A valine on one helix of the target, a DUF3052 domain-containing protein, sat at the heart of the binding site, with leucines close by and glutamates on either side. The binder was a helical minibinder of 74 residues.

Target sequence: MIDPLFKKLAFKNQAEVLVLGAPESFQLALKKLPEETQVISSLNQVNQIGYALVFVTQKAEIQVFAEACRDKIAGDTILWMCYPKGSSKKYSCDFNRDQGWEPMGEIGFEPVSMVAIDEDWSALRFRNVHFIKTLKRNPDHIMSKEGKARMQ

Starting binder: MSIRELMRMLRELYRRVKAHPEFFAATFILIMIEWSRERLRRVARGELPESTLAKVERRIREAQGIFEQDLRRQ

Predicted starting complex, target first:
């Protein structure tokens, strides 16, 4: 039985889950994953990312991740970029849902959905634009070169 | 800056970050360090242009700033 949180996060019993930058409070949630699931906490320990949860609080971290993962995202990666809610009293960030994600576009990802993790964290799902059949977002928010070409 | 000098900066930053694994940015600084070391090795092998050194230096200085910001929050 998949825990309800991980159902929301599109977990489908992947063998490996990359988790970067997770707050201590999220460690309890990770214990709800199946025992056989490998939780990996270092990007250089994976060759290809199938499923990832990446917690960021600064634009610079988004940039670093995008640059470092570029050669590891050939497949239809399930990628959640998690960041503090505006309502969080515990965490803040220097970006928001709509601004600061340009590095993800540079590596060919587009945001496709968002869910709440808890009172402090939102998760924004990014998907490789090659696996998105129809781009239905506002054209002004499309950030990848391929996505922009499709809107012409 | 030279490859040797940039590698020294990365070793020093690595040592500092490992002393503070509780910093939110620690994971991303470690990722930047590994990314930078790989790119410096490629420059040394002639696989990347020398202009890469400036980009690596910029990333190191950005990571140092991130680290200092976390240090101030203590």
């Amino acid at each position: 039985m998949i825990d309800p949180l991980f159902k929301k996060l599109a977990f489908k019993n992947q063998a490996e889950v990359l988790v970067l930058g997770a707050p201590e409070s999220f460690q309890l949630a990770l214990k709800k994953l199946p025992e056989e699931t490998q939780v990996i906490s270092s990007l250089n320990q994976v060759n290809q990312i199938g499923y990832a949860l990446v917690f960021v609080t600064q634009k610079a971290e988004i940039q670093v991740f995008a640059e470092a993962c570029r050669d590891k995202i050939a497949g239809d990666t399930i990628l959640w970029m998690c960041y503090p809610k505006g309502s969080s009293k515990k965490y803040s960030c220097d970006f928001n849902r709509d601004q600061g994600w340009e590095p993800m576009g540079e590596i060919g990802f587009e945001p496709v959905s968002m869910v709440a993790i808890d009172e402090d964290w939102s998760a924004l799902r990014f998907r490789n634009v090659h696996f998105i059949k129809t781009l239905k977002r506002n054209p002004d928010h499309i950030m990848s070169k391929e996505g922009k070409a499709r809107m012409q | 800056m030279s490859i040797r000098e940039l590698m020294r900066m990365l070793r020093e930053l690595y040592r500092r970050v490992k002393a503070h694994p509780e910093f939110f940015a620690a994971t991303f600084i470690l990722i930047m360090i590994e990314w930078s070391r790989e790119r410096l090795r490629r420059v040394a092998r002639g696989e990347l242009p020398e202009s890469t050194l400036a980009k690596v230096e910029r990333r190191i200085r950005e990571a140092q700033g991130i680290f200092e910001q976390d240090l101030r929050r203590q």

All structures and binding outcomes here were computed, and none was measured in the lab. Each mutant was built from, and compared with, the best design so far, called the reference. At first this was the starting binder.

Carrying I31Q, the complex was predicted to be far less stable than the reference. Ile31, on the binder's second helix, had packed against the target's Leu20, Leu43 and Val64, and the mutant could not be docked reliably. A polar amide probably loses its water among such side chains without finding hydrogen bonds in return.

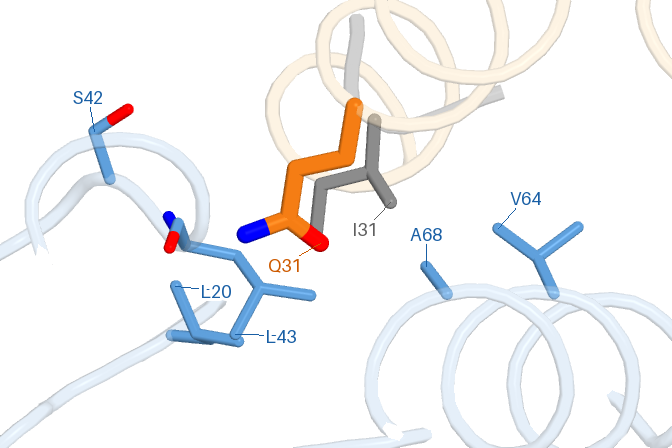
I31Q overlaid on the reference pose, with the old side chain in gray, the new one in orange, and target residues including Leu20, Leu43 and Val64 in blue. The close-ups each come from a single predicted structure, whose polar contacts are dashed; the text follows the consensus of the predictions, so the two can differ.

The M32W mutant was dropped, with weaker predicted binding. The binder's Met32, also on the second helix, had rested on the target's Val64, but with tryptophan the pose became uncertain. A flexible methionine may mould itself around a valine in a way that a rigid indole cannot.

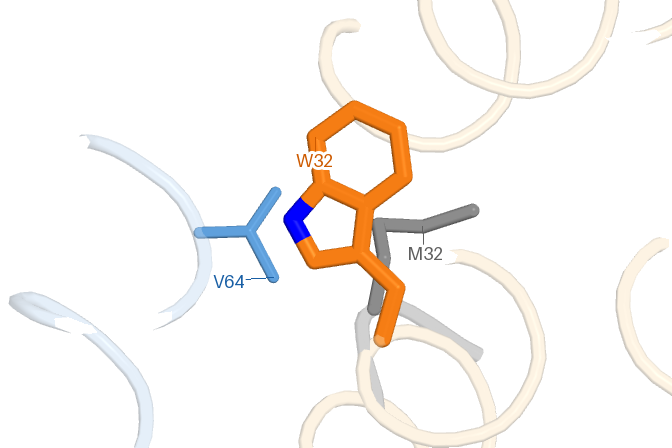
M32W beside the target's Val64.

Modelled binding after W35K was sharply reduced. One turn further along, the binder's Trp35 had lain against the target's Glu67 and Ala68, and no dependable complex emerged without it. Lysine could in principle pair with the glutamate, so the loss suggests that a broad ring mattered more than charge.

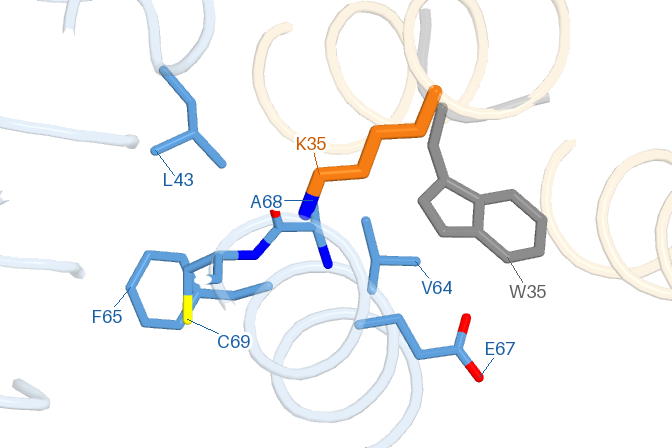
W35K overlaid on the reference pose, near the target's Leu43, Glu67 and Ala68.

Carrying F28Y, the binder was impaired in predicted binding. Phe28 had reached from its second helix to the target's Leu20, Val54, Phe55, Val56 and Glu61, whereas the mutant's placement was unclear. Tyrosine adds only a hydroxyl, which may have lacked room or a partner in this mostly nonpolar spot.

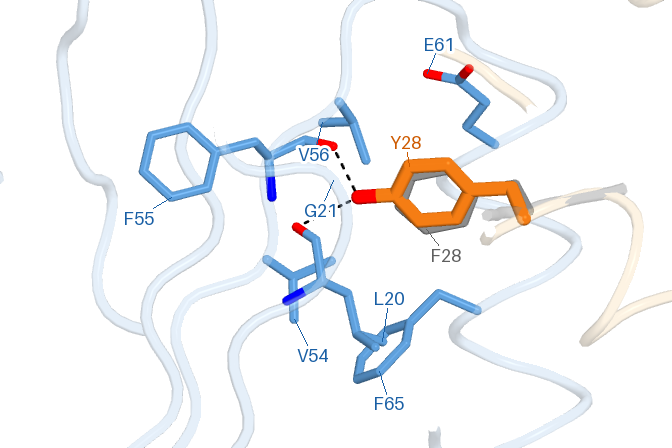
F28Y among the target's Leu20, Val54, Phe55, Val56 and Glu61.

With F24V, the binder was expected to bind about equally well, and the reference stayed. Phe24, in a binder loop, had leaned on the target's Trp121, while valine only grazed the target's Thr57. The aromatic contact apparently brought little net benefit.

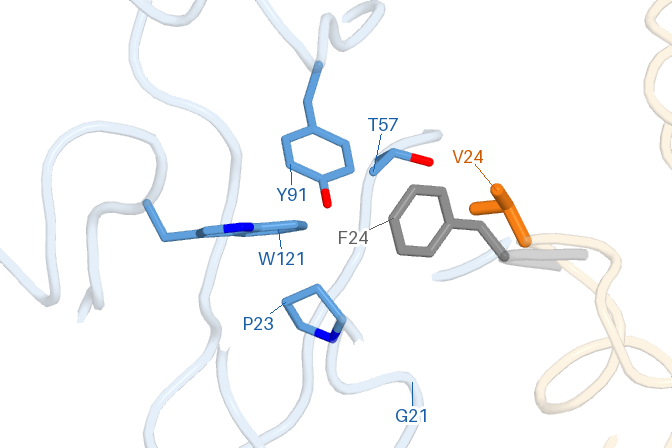
F24V with the target's Thr57, Tyr91 and Trp121.

Carrying F24W, the modelled complex appeared less stable than the reference. The loop's contact with the target's Trp121 gave way to a poorly defined pose. Since the smaller valine had been tolerated, excess bulk was a plausible cause.

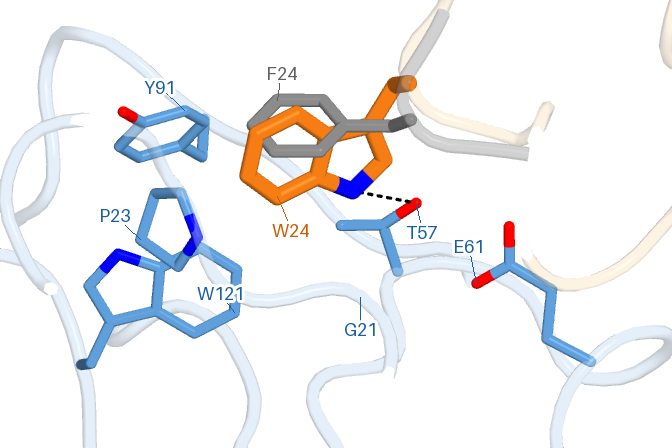
F24W near the target's Pro23, Tyr91 and Trp121.

The F28R mutant was predicted to bind far worse and was discarded. It replaced the ring lodged against the target's Leu20, Val54 and Phe55, and yielded no credible arrangement. Burying a charge there was probably too costly, even with the target's Glu61 nearby.

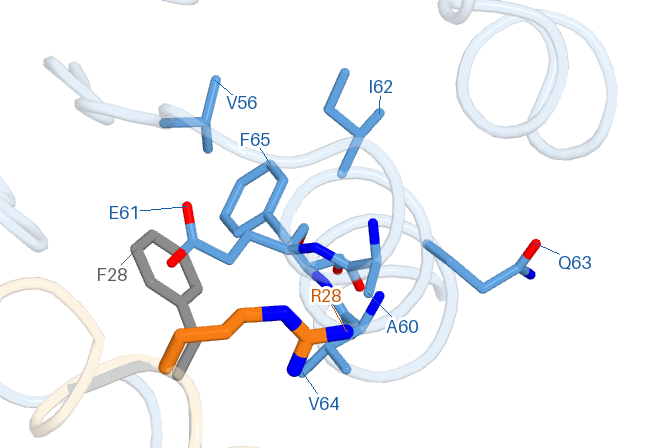
F28R overlaid on the reference pose, with the target's Val56, Glu61, Val64 and Phe65.

Computed binding after I31V fell steeply. The binder's isoleucine had spanned the target's Leu20, Leu43 and Val64, and with one carbon fewer the binder found no settled position. Together with I31Q, this suggested that the site needed both nonpolar character and sufficient reach.

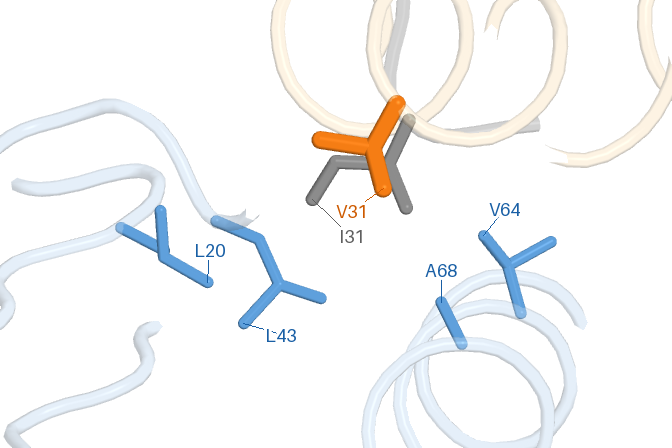
I31V overlaid on the reference pose, facing the target's Leu20, Leu43 and Val64.

Carrying T27I, the binder lost predicted affinity. Thr27, early in its second helix, had touched the target's Leu20, and the mutant's contacts could not be assigned with confidence. Isoleucine might seem a natural partner for leucine, but its extra size or the missing hydroxyl may have counted against it.

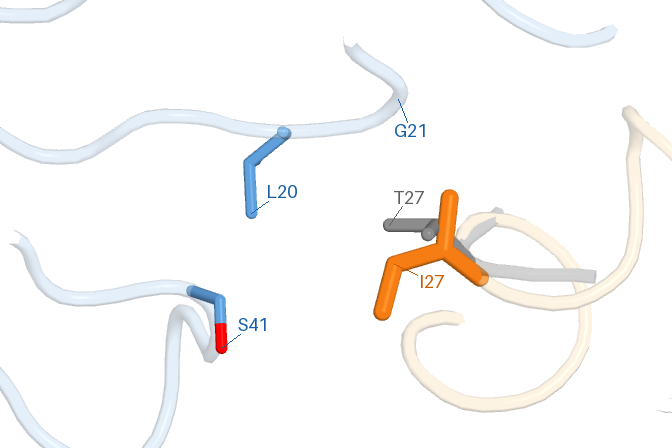
T27I beside the target's Leu20, Gly21 and Ser41.

With F28I, the binder was expected to bind much worse. The phenylalanine's packing around the target's Leu20 and Phe55 had no reliable counterpart in the mutant. As tyrosine and arginine had also fared worse, the position seemed to call for a flat, wholly nonpolar ring.

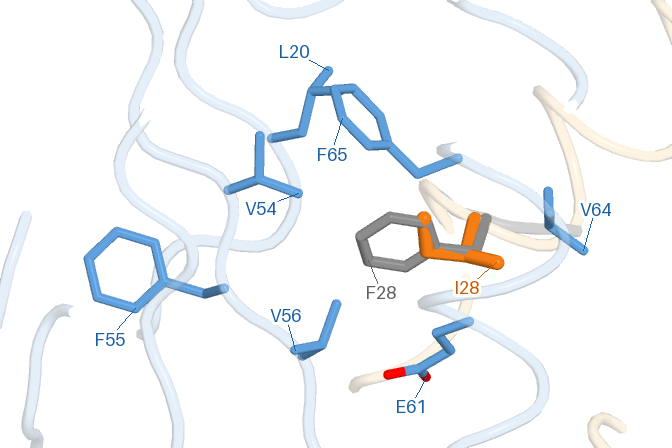
F28I overlaid on the reference pose, among the target's Leu20, Phe55, Val56 and Phe65.

Carrying R59T, the computed complex appeared far less stable. Arg59, on the binder's third helix, had formed a salt bridge with the target's Glu67, and threonine left the docking in doubt. A short, neutral side chain presumably supplied neither the reach nor the charge.

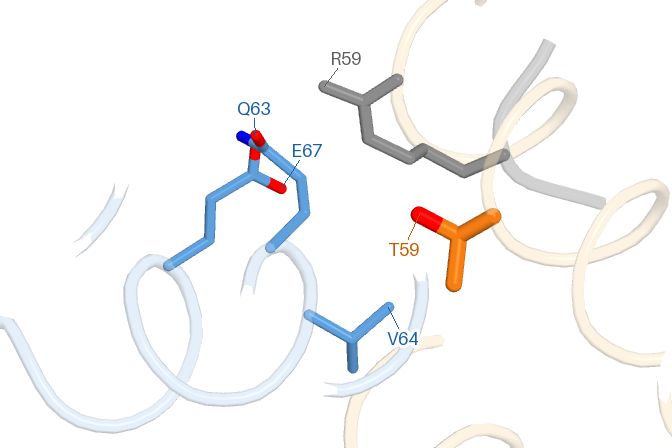
R59T opposite the target's Gln63, Val64 and Glu67.

The A25S mutant was predicted to bind better and became the reference. Near the start of the binder's second helix, alanine and serine alike only brushed the target's Gln58 and Glu61, while the binder's Trp35 lost its contact with the target's Glu67. A hydroxyl may suit these polar neighbours, but the contacts did not explain the gain.

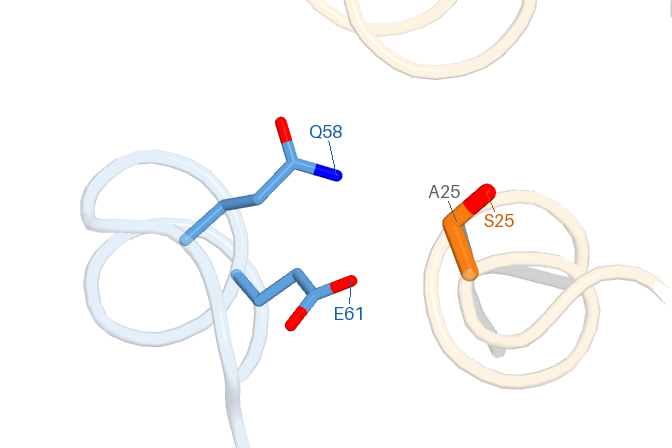
A25S near the target's Gln58 and Glu61.

Predicted binding after Q69E was essentially unchanged, so the change was not kept. Gln69, on the binder's third helix, had packed against the target's Gln58, which glutamate scarcely reached. The binder's Trp35 also regained the target's Glu67, and these differences may have been minor or may have cancelled out.

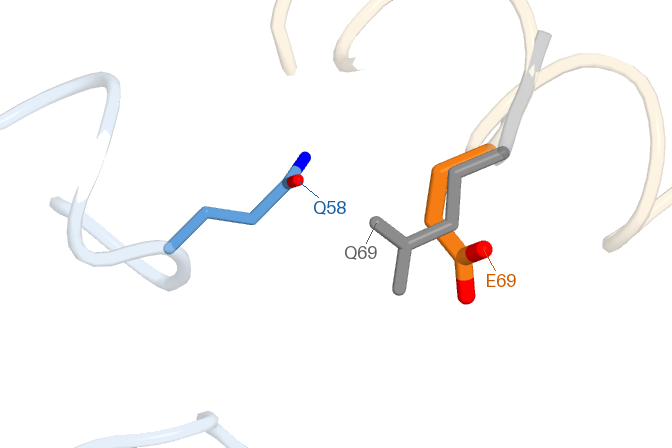
Q69E beside the target's Gln58.

Carrying E34R, the binder was severely impaired in modelled binding. Glu34, on its second helix, had made only glancing contact with the target's Asn44, and the mutant could not be placed securely. So light a contact did not account for the loss, though arginine's length or opposite charge may have been disruptive.

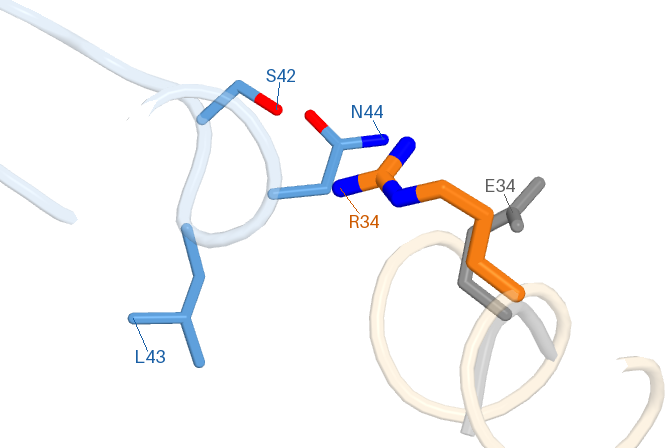
E34R overlaid on the reference pose, by the target's Ser42, Leu43 and Asn44.

With F24P, the binder was expected to bind better, and the change joined A25S in the reference. The binder's Phe24 had by then been contacting the target's Pro23, Thr57, Tyr91 and Trp121. Proline merely skimmed the target's Glu61, and the binder's Trp35 returned to the target's Glu67. Given that valine had been neutral and tryptophan harmful, the benefit may have come from a compact residue that also stiffened the loop.

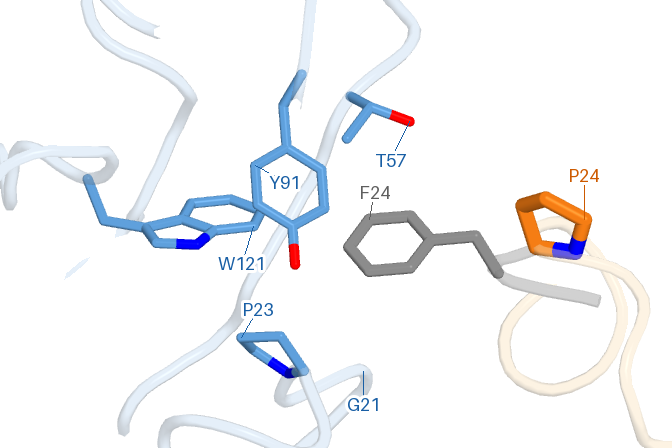
F24P with the target's Pro23, Thr57, Tyr91 and Trp121.

Carrying R59Y, the complex was predicted to be much less stable than the reference. The binder's arginine had lain along the target's Gln63 and Glu67, forming a salt bridge with the latter. Tyrosine still touched that glutamate and hydrogen-bonded to it. With threonine also far worse, positive charge was the likely missing ingredient.

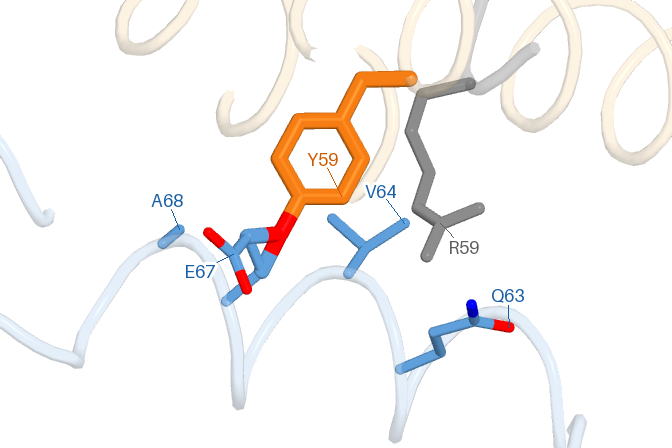
R59Y facing the target's Gln63, Val64 and Glu67.

The A63L mutant was predicted to bind far better and became the reference. Ala63, on the binder's third helix, had made no lasting contact, whereas leucine reached the target's Val64. The pose also shifted: the binder's Phe28 left the target's Val54, Phe55 and Val56 for Val64 and Phe65, and the binder's Pro24 settled on the target's Thr57. Leucine probably helped bury the central valine, although the rearrangement may have contributed too.

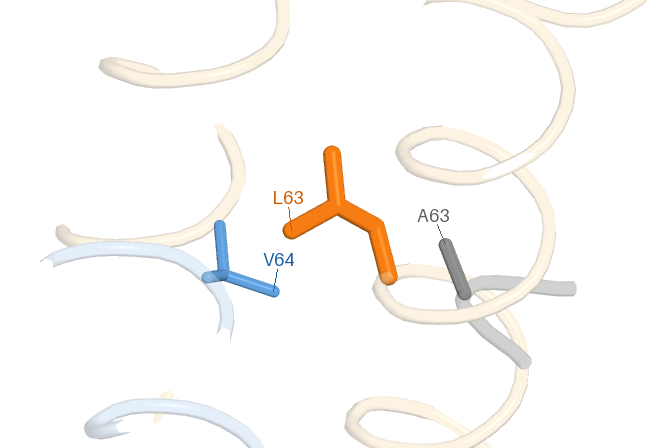
A63L beside the target's Val64.

Computed binding after S25A was greatly reduced, so serine stayed. The binder's Ser25 had still only brushed the target's Gln58 and Glu61, yet restoring alanine left no trustworthy pose. The contacts again offered no explanation, but serine can stabilize the start of a helix and may have done so here.

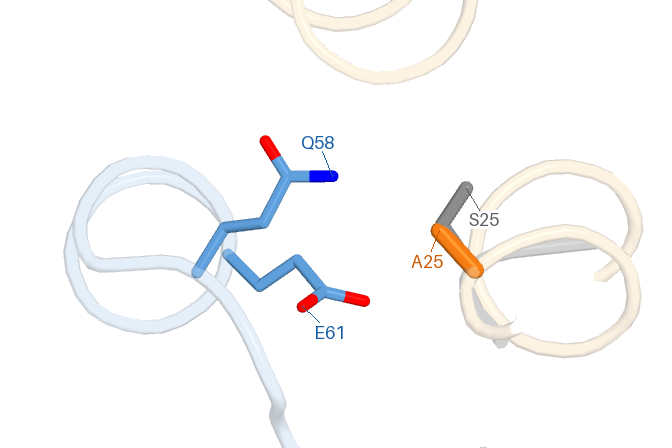
S25A near the target's Gln58 and Glu61.

The best design overall combined F24P, A25S and A63L, and was predicted to bind far better than the starting binder, with a confidently modelled interface.

Final binder: MSIRELMRMLRELYRRVKAHPEFPSATFILIMIEWSRERLRRVARGELPESTLAKVERRIRELQGIFEQDLRRQ

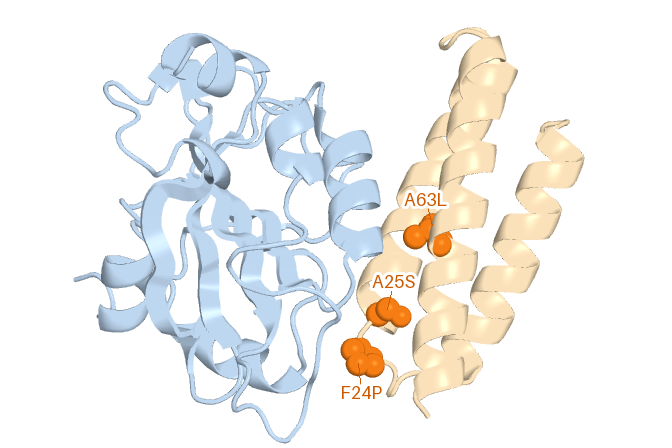
The whole final complex, with the target in pale blue, the binder in pale orange, and the binder's changed side chains Pro24, Ser25 and Leu63 as orange spheres.

The predictions favored a binder that enclosed the target's Val64 with two helices, using Phe28 and Met32 from one and Arg59, Glu62 and Leu63 from the other. On the binder, they preferred a plain aromatic ring at 28, a flexible nonpolar chain at 32 and leucine's reach at 63. Arginine was preferred at 59, although its salt bridge was absent from the final model. Alongside these, the binder's Ile31 covered the target's Leu20, its small Thr27 met the target's Gly21, and its broad Trp35 lay against the target's Leu43, Asn44 and Lys72.

Around this core, the predictions favored proline at binder position 24, serine at 25 and glutamate at 34, which ended up hydrogen-bonded to the target's Ser42 and Asn44. The binder's Ile66, Gln69, Asp70 and Arg73 added hydrogen bonds around the target's Gln58, Ser92 and Asp94, though no mutant isolated those bonds. The changes to avoid, by these predictions, were polar or smaller side chains at 28, 31 and 35, extra bulk at 24, 27 and 32, arginine at 34, neutral replacements at 59, and alanine at 25.